Side-chain swaps in a minibinder against a cytochrome P460 domain-containing protein

A phenylalanine on one of the target's helices is the landmark of this site, which also takes in several loops bearing a mix of nonpolar and polar side chains. The target is a cytochrome P460 domain-containing protein from Pseudomonadota, and the binder is a 63-residue miniprotein that meets it with two helices. All structures and outcomes here are computed, and none is a measurement.

Target sequence: MPIYHRLFLAVPVVVLMGVGQVQAQDAISADSFGCVRDMTPVEHFYVDNLLGDVDATVAVAQSADGGTYPEGSVVQLVPAEVMVKRETGFNPVTNDWEFFELDVSDQGTAIRVRGFAEVNNRFGGNCFACHVKAEPKWDLICGSDHGCDPIPITRDMISALQKTDPRCEPVALTDAEKSGLKSLQALSP

Starting binder: MTFEEFLEDFLDTAEAMLRLGERQMEEARDRGDRELYDELEREFFEGIIRRFLAMFRDYLRSQ

In silico complex, binder last:
């Protein structure tokens, strides 16, 4: 009777480096976000695309007629807050946007809270509740005439926040921006 | 925040959510996608409920 020698080759588990797959699909993580000024400026905010097609995102952001942001679009005004366009069907209630509040430091980014219903900014306002008021063509993006409620911060305050992102290399502030930071400290709870 | 202010904020948000939902449902209807239409109706109803619950919890905590 022949007896088999079964060589159990320990097949090396080739962990296919699905790093791009995992990070592109479900792994929006703290590592997805960095220095806000490394993104592409559009007017007073910054855009990027986590799937790589930044030009498609920029085209929508610059459109005077609005449009729907493509999957992977990142829209960010200040370092602590970001919106990401998720895959079609992710959440129709937000038109597939996910909202994030971030803790940023010289150590990088931490996600404080994400989603929509409980994502509140530093002033206690819900990010989605304001953004959903944008006229439909703006795809929940709040520009000057998009229909959103006014925010309690000035352009100098916004610029100061962008310039003082601790994840970025330091840059000089104007006197107006220095004054804006002082005013922001007075507004903060 | 007063209860009246809370209600106004919720109603403003819900009306904006309804406008978005109506646009998406109309697009589904125009394509003849009955299954998507019904799903959108359910999802927006649930979304408005979730938004209300989150806002009301925050309102109660602020009292």

That phenylalanine is the target's F128. Binder helix 1 initially runs past target F128, A129, V132, K133 and P136 and reaches the loop carrying P92 and N95. Helix 2 meets the same loop, along with target F116, A117, E118, N120 and N126. Each variant makes one swap in the best design so far and is compared with it.

1. M17F puts an aromatic ring on helix 1, where the methionine rests against target F128. The variant ranks far worse. It cannot be placed on the target with confidence, possibly because a rigid ring does not fit a space that a flexible methionine can follow.

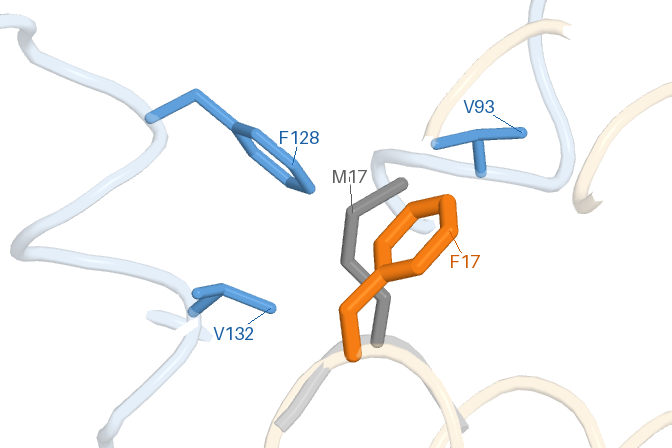
M17F beside target V93, F128 and V132, with the old side chain in gray, the new one in orange and target residues in blue. Only one of the repeated predictions is pictured each time, with dashes for its possible hydrogen bonds; only those that persist from model to model count as bonds in the text.

2. M17Q trades the same methionine, and its contact with target F128, for an amide of similar length. The swap is predicted to be deleterious, and again no reliable binding arrangement emerges. Taken with M17F, this suggests that the position needs a side chain that is both nonpolar and pliable.

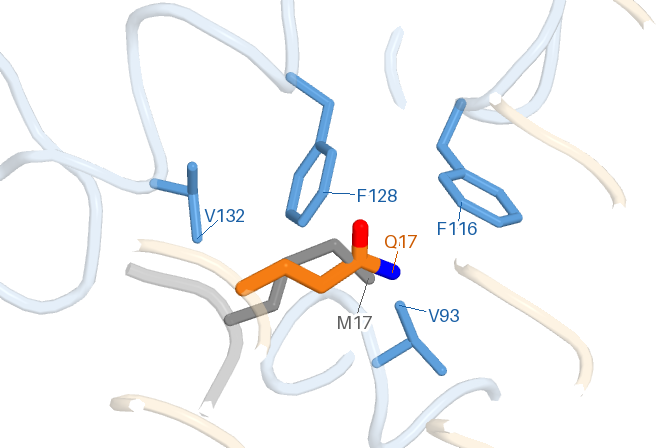
M17Q with target V93, F116, F128 and V132.

3. A16R lengthens a small helix 1 residue that lies against target V132 and K133. The modelled interface deteriorates. The arginine touches the same residues, but the binder shifts: its D12 gains a salt bridge with target K133, while its Q24 loses a hydrogen bond to target N95. Alanine probably lets the helix seat better.

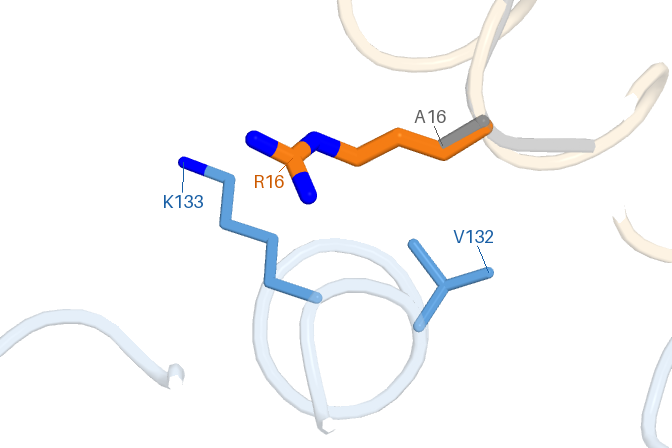
A16R with target V132 and K133, the old binder overlaid on the new pose.

4. F44Y adds a hydroxyl to the helix 2 ring that sits on target P92 and V93. This variant is expected to be a much weaker binder. Its placement is uncertain, but a plausible cause is that the hydroxyl enters a snug nonpolar contact without a hydrogen-bond partner.

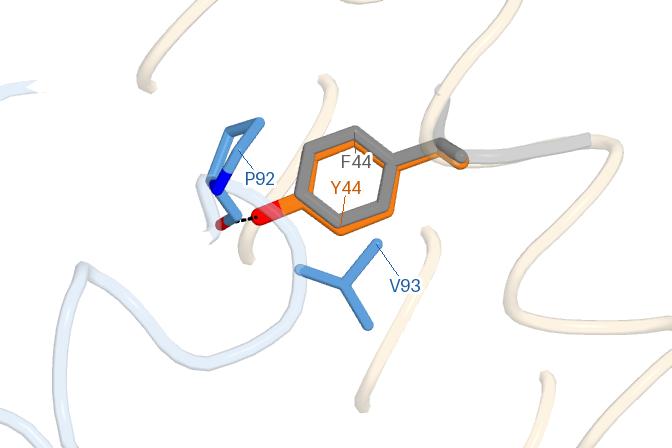
F44Y beside target P92 and V93.

5. E43R reverses the charge of a helix 2 residue that leans on target P92. The modelled interface improves greatly, and the swap is carried forward. Arginine leans on the same proline, so the contacts do not explain the gain.

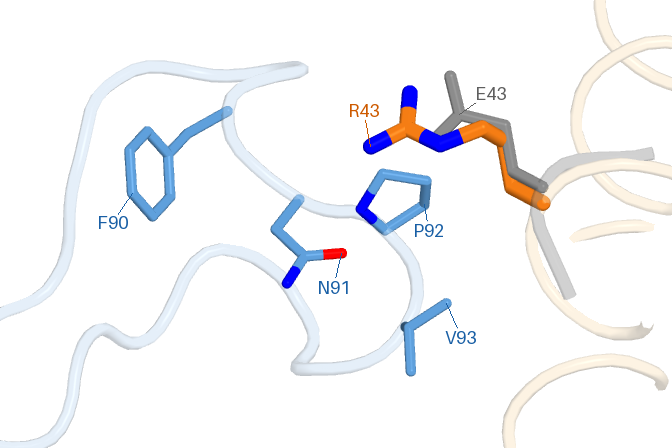
E43R with target F90, N91, P92 and V93.

6. G47M adds a long side chain on helix 2, where glycine only grazes target V93. The swap is predicted to be strongly deleterious. No dependable pose is found, perhaps because the helix passes too close to the target to leave room for methionine.

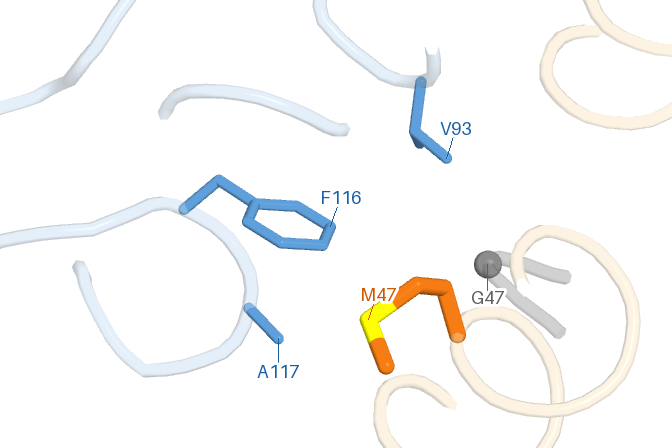
G47M with target V93, F116 and A117.

7. R43M replaces the newly adopted arginine, in contact with target P92, with an uncharged chain. The variant ranks far worse, so arginine stays. Methionine still touches P92, which suggests that reaching the proline is not enough to make a residue suit this position.

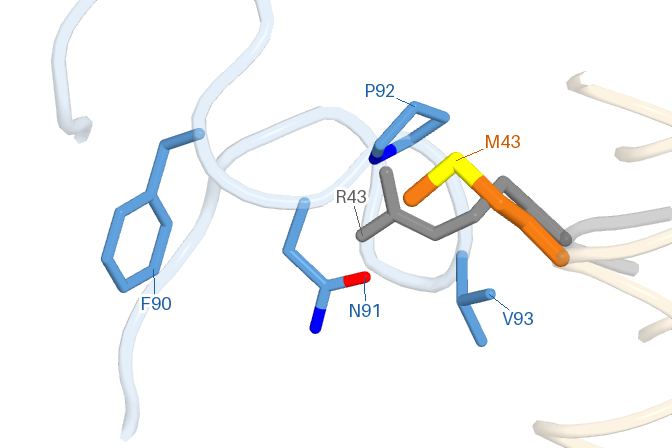
R43M beside target F90, N91, P92 and V93.

8. R50E turns a basic helix 2 residue lying on target F116 into an acidic one. The result is expected to be a stronger binder and becomes the best design so far. Glutamate contacts both F116 and A117 of the target, and binder A54 regains the contact with A117 that it had at the start. The shorter side chain may let the helix settle against this loop.

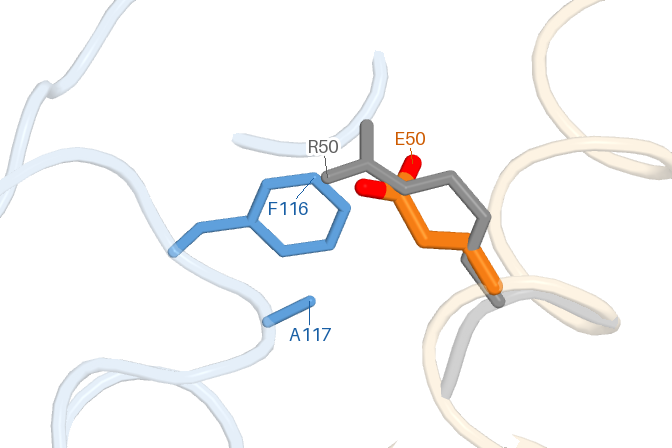
R50E with target F116 and A117.

9. G47K places lysine at the helix 2 glycine, which now brushes target V93 and F116. The modelled interface deteriorates sharply, leaving no trustworthy placement for the binder. A charged and a nonpolar long chain fare alike here, pointing to a lack of space as the likely cause.

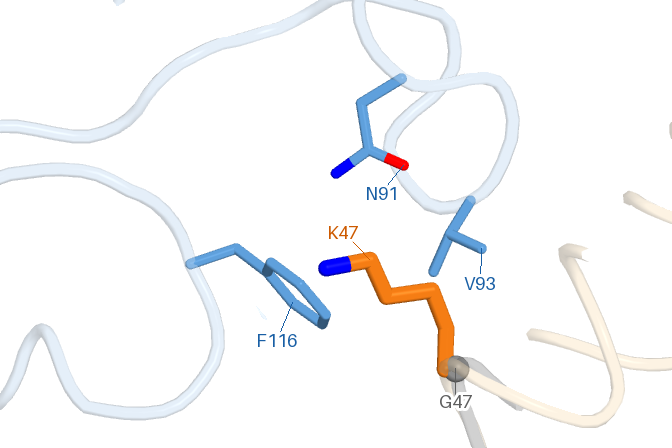
G47K with target N91, V93 and F116, the variant overlaid on the earlier design's pose.

10. R23E flips the charge of a helix 1 arginine that rests on target P136 and hydrogen-bonds to its backbone. A much weaker binder is predicted. The binder docks differently, and the glutamate finds no lasting contact. A carboxylate cannot donate a hydrogen bond to a backbone carbonyl and may be repelled by it.

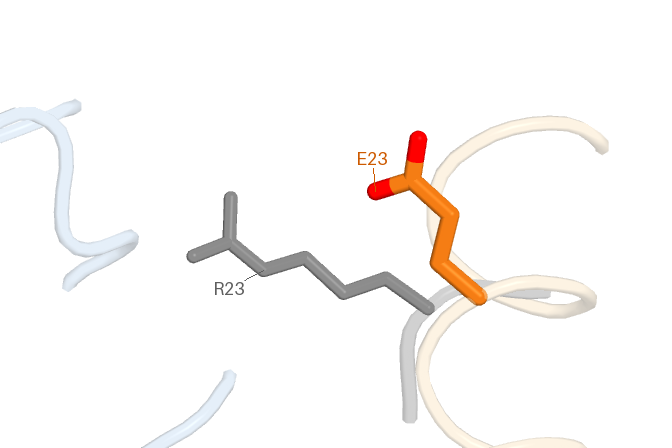
R23E with the old binder overlaid on the new pose and no target residue near enough to draw.

11. R51Q shortens and neutralizes a helix 2 arginine that hydrogen-bonds to the backbone of target A117 and touches N126. The swap is predicted to be beneficial and is kept. Glutamine lies against target A117 and F128 and hydrogen-bonds to N126, so a compact amide seems to suit this partly nonpolar spot. Elsewhere, binder M55 meets target A129, and binder D9 forms a salt bridge with target K133 while nearing the like-charged D149. Binder R57 loses its salt bridge with target E118.

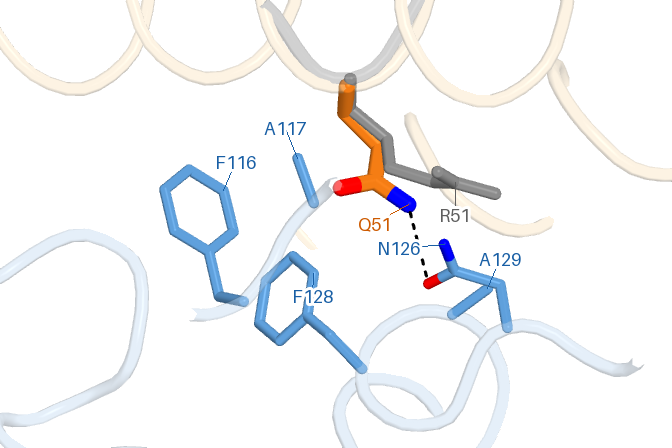
R51Q among target F116, A117, N126, F128 and A129.

12. R23Q substitutes a neutral amide for the arginine that lies on target P136 and bonds to its backbone. The ranking hardly moves, and arginine is retained. Glutamine only skims P136, but binder R19 gains a hydrogen bond to the backbone of target A134, which may compensate. The penalty for R23E therefore probably owes more to the negative charge than to the loss of arginine.

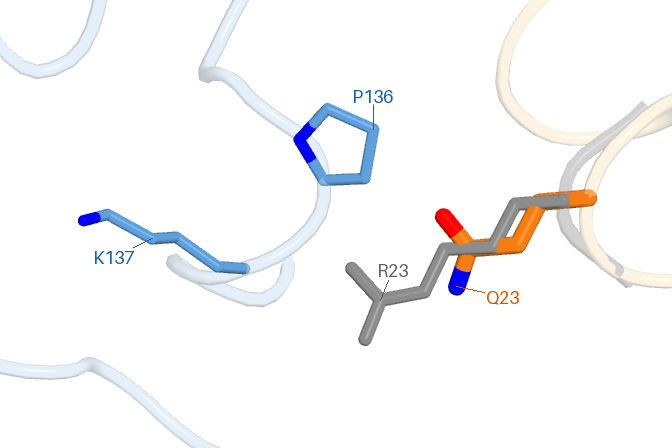
R23Q beside target P136 and K137.

13. Q24Y enlarges a helix 1 residue that touches target P92 and hydrogen-bonds to both its backbone and N95. The swap is predicted to be neutral and is not kept. Tyrosine preserves the P92 packing and the N95 bond but not the backbone bond. Binder R23 also loses its bond to target P136, while binder R57 pairs with target E118 again, so gains and losses may cancel.

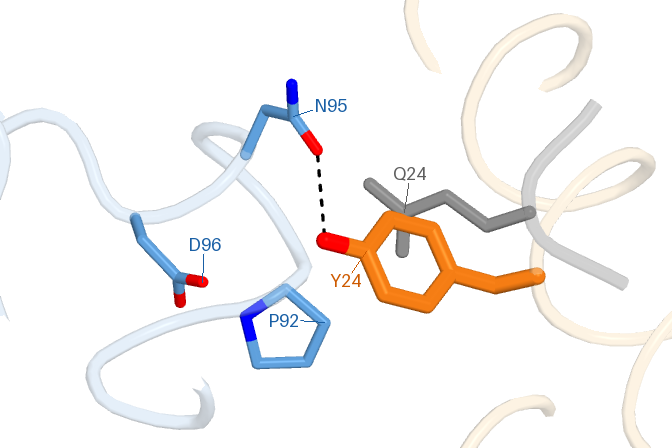
Q24Y with target P92, N95 and D96.

14. D58N removes the charge from a helix 2 aspartate that hydrogen-bonds to target N120. The variant ranks about level with the best design so far, which stands. Asparagine bonds to the backbone of target G124 instead, apparently an even exchange.

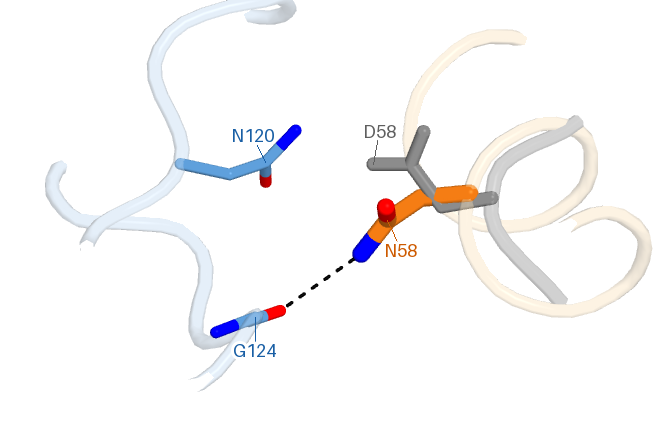
D58N with target N120 and G124.

15. R43V puts a short, branched side chain in place of the arginine on target P92. Predicted binding is essentially unchanged, and arginine remains. Valine touches P92, as every residue tried here does. A positive charge thus seems unnecessary, at least in this later design, and the contacts leave open why valine matches arginine when methionine and glutamate do not.

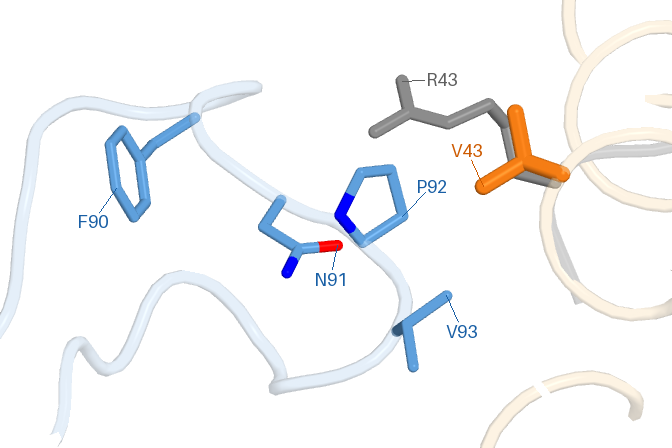
R43V beside target F90, N91, P92 and V93.

16. R19H changes a helix 1 arginine that has only a glancing contact with target K133. The modelled interface neither improves nor deteriorates appreciably, and the swap is left out. Histidine makes no persistent contact, consistent with a position at the rim of the interface.

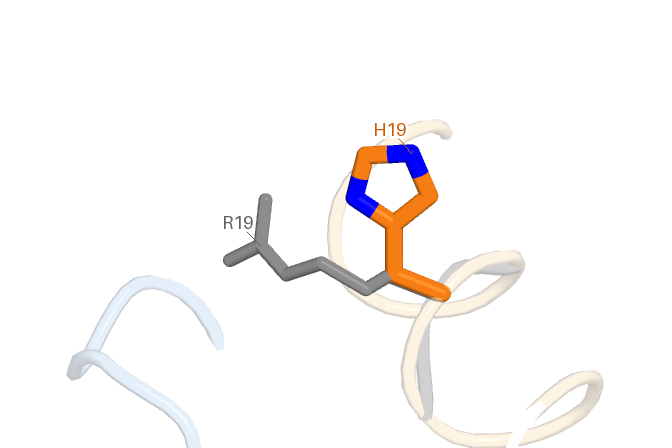
R19H with the old binder overlaid on the new pose and no target residue within drawing range.

17. L40I moves the branch point of a helix 2 side chain that sits against target P92. This variant ranks about the same and is not adopted. Isoleucine has no stable contact with the target, but binder R43 gains a hydrogen bond to target N91 and binder R57 a salt bridge with target E118, which may offset the loss.

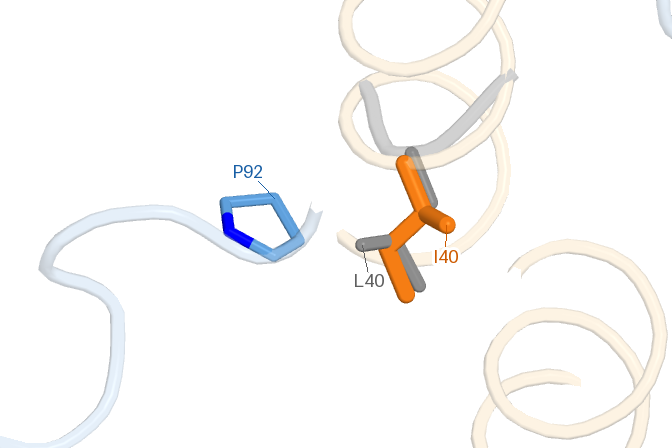
L40I near target P92, the old binder overlaid on the new pose.

The best design overall is E43R+R50E+R51Q, with every retained swap on helix 2. It ranks far better than the start, and its interface is predicted with confidence.

Final binder: MTFEEFLEDFLDTAEAMLRLGERQMEEARDRGDRELYDELERRFFEGIIEQFLAMFRDYLRSQ

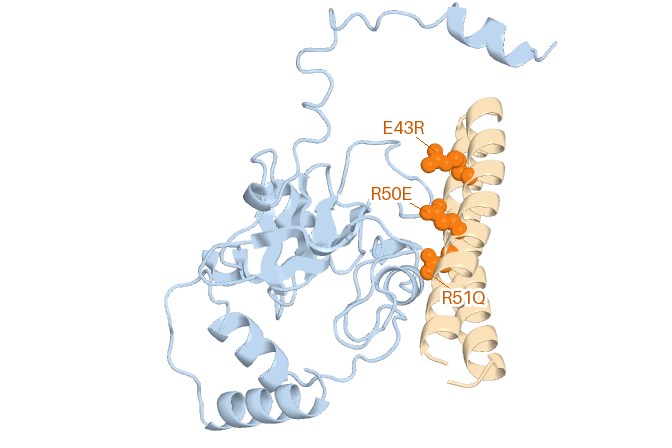
The final complex, with the target in pale blue, the binder in pale orange and the side chains of E43R+R50E+R51Q as orange spheres.

Against this target, the predictions favor a closely fitted nonpolar center. Binder M17 supplies a flexible chain against target F128 and V132, and binder F44 an unsubstituted ring against target P92 and V93. Small residues are preferred at binder positions 16 and 47.

Around that center, they favor glutamate over arginine at binder position 50, next to target F116 and A117, and glutamine at 51, where it reaches target N126 and F128. Binder position 43 does best with arginine or valine, for reasons the contacts do not reveal. The binder's rim is more tolerant, accepting arginine or glutamine at 23, hydrogen-bonding alternatives at 24 and 58, histidine at 19 and isoleucine at 40. The choices predicted to weaken binding are phenylalanine or glutamine at 17, tyrosine at 44, long side chains at 16 or 47, glutamate at 23, and glutamate or methionine at 43.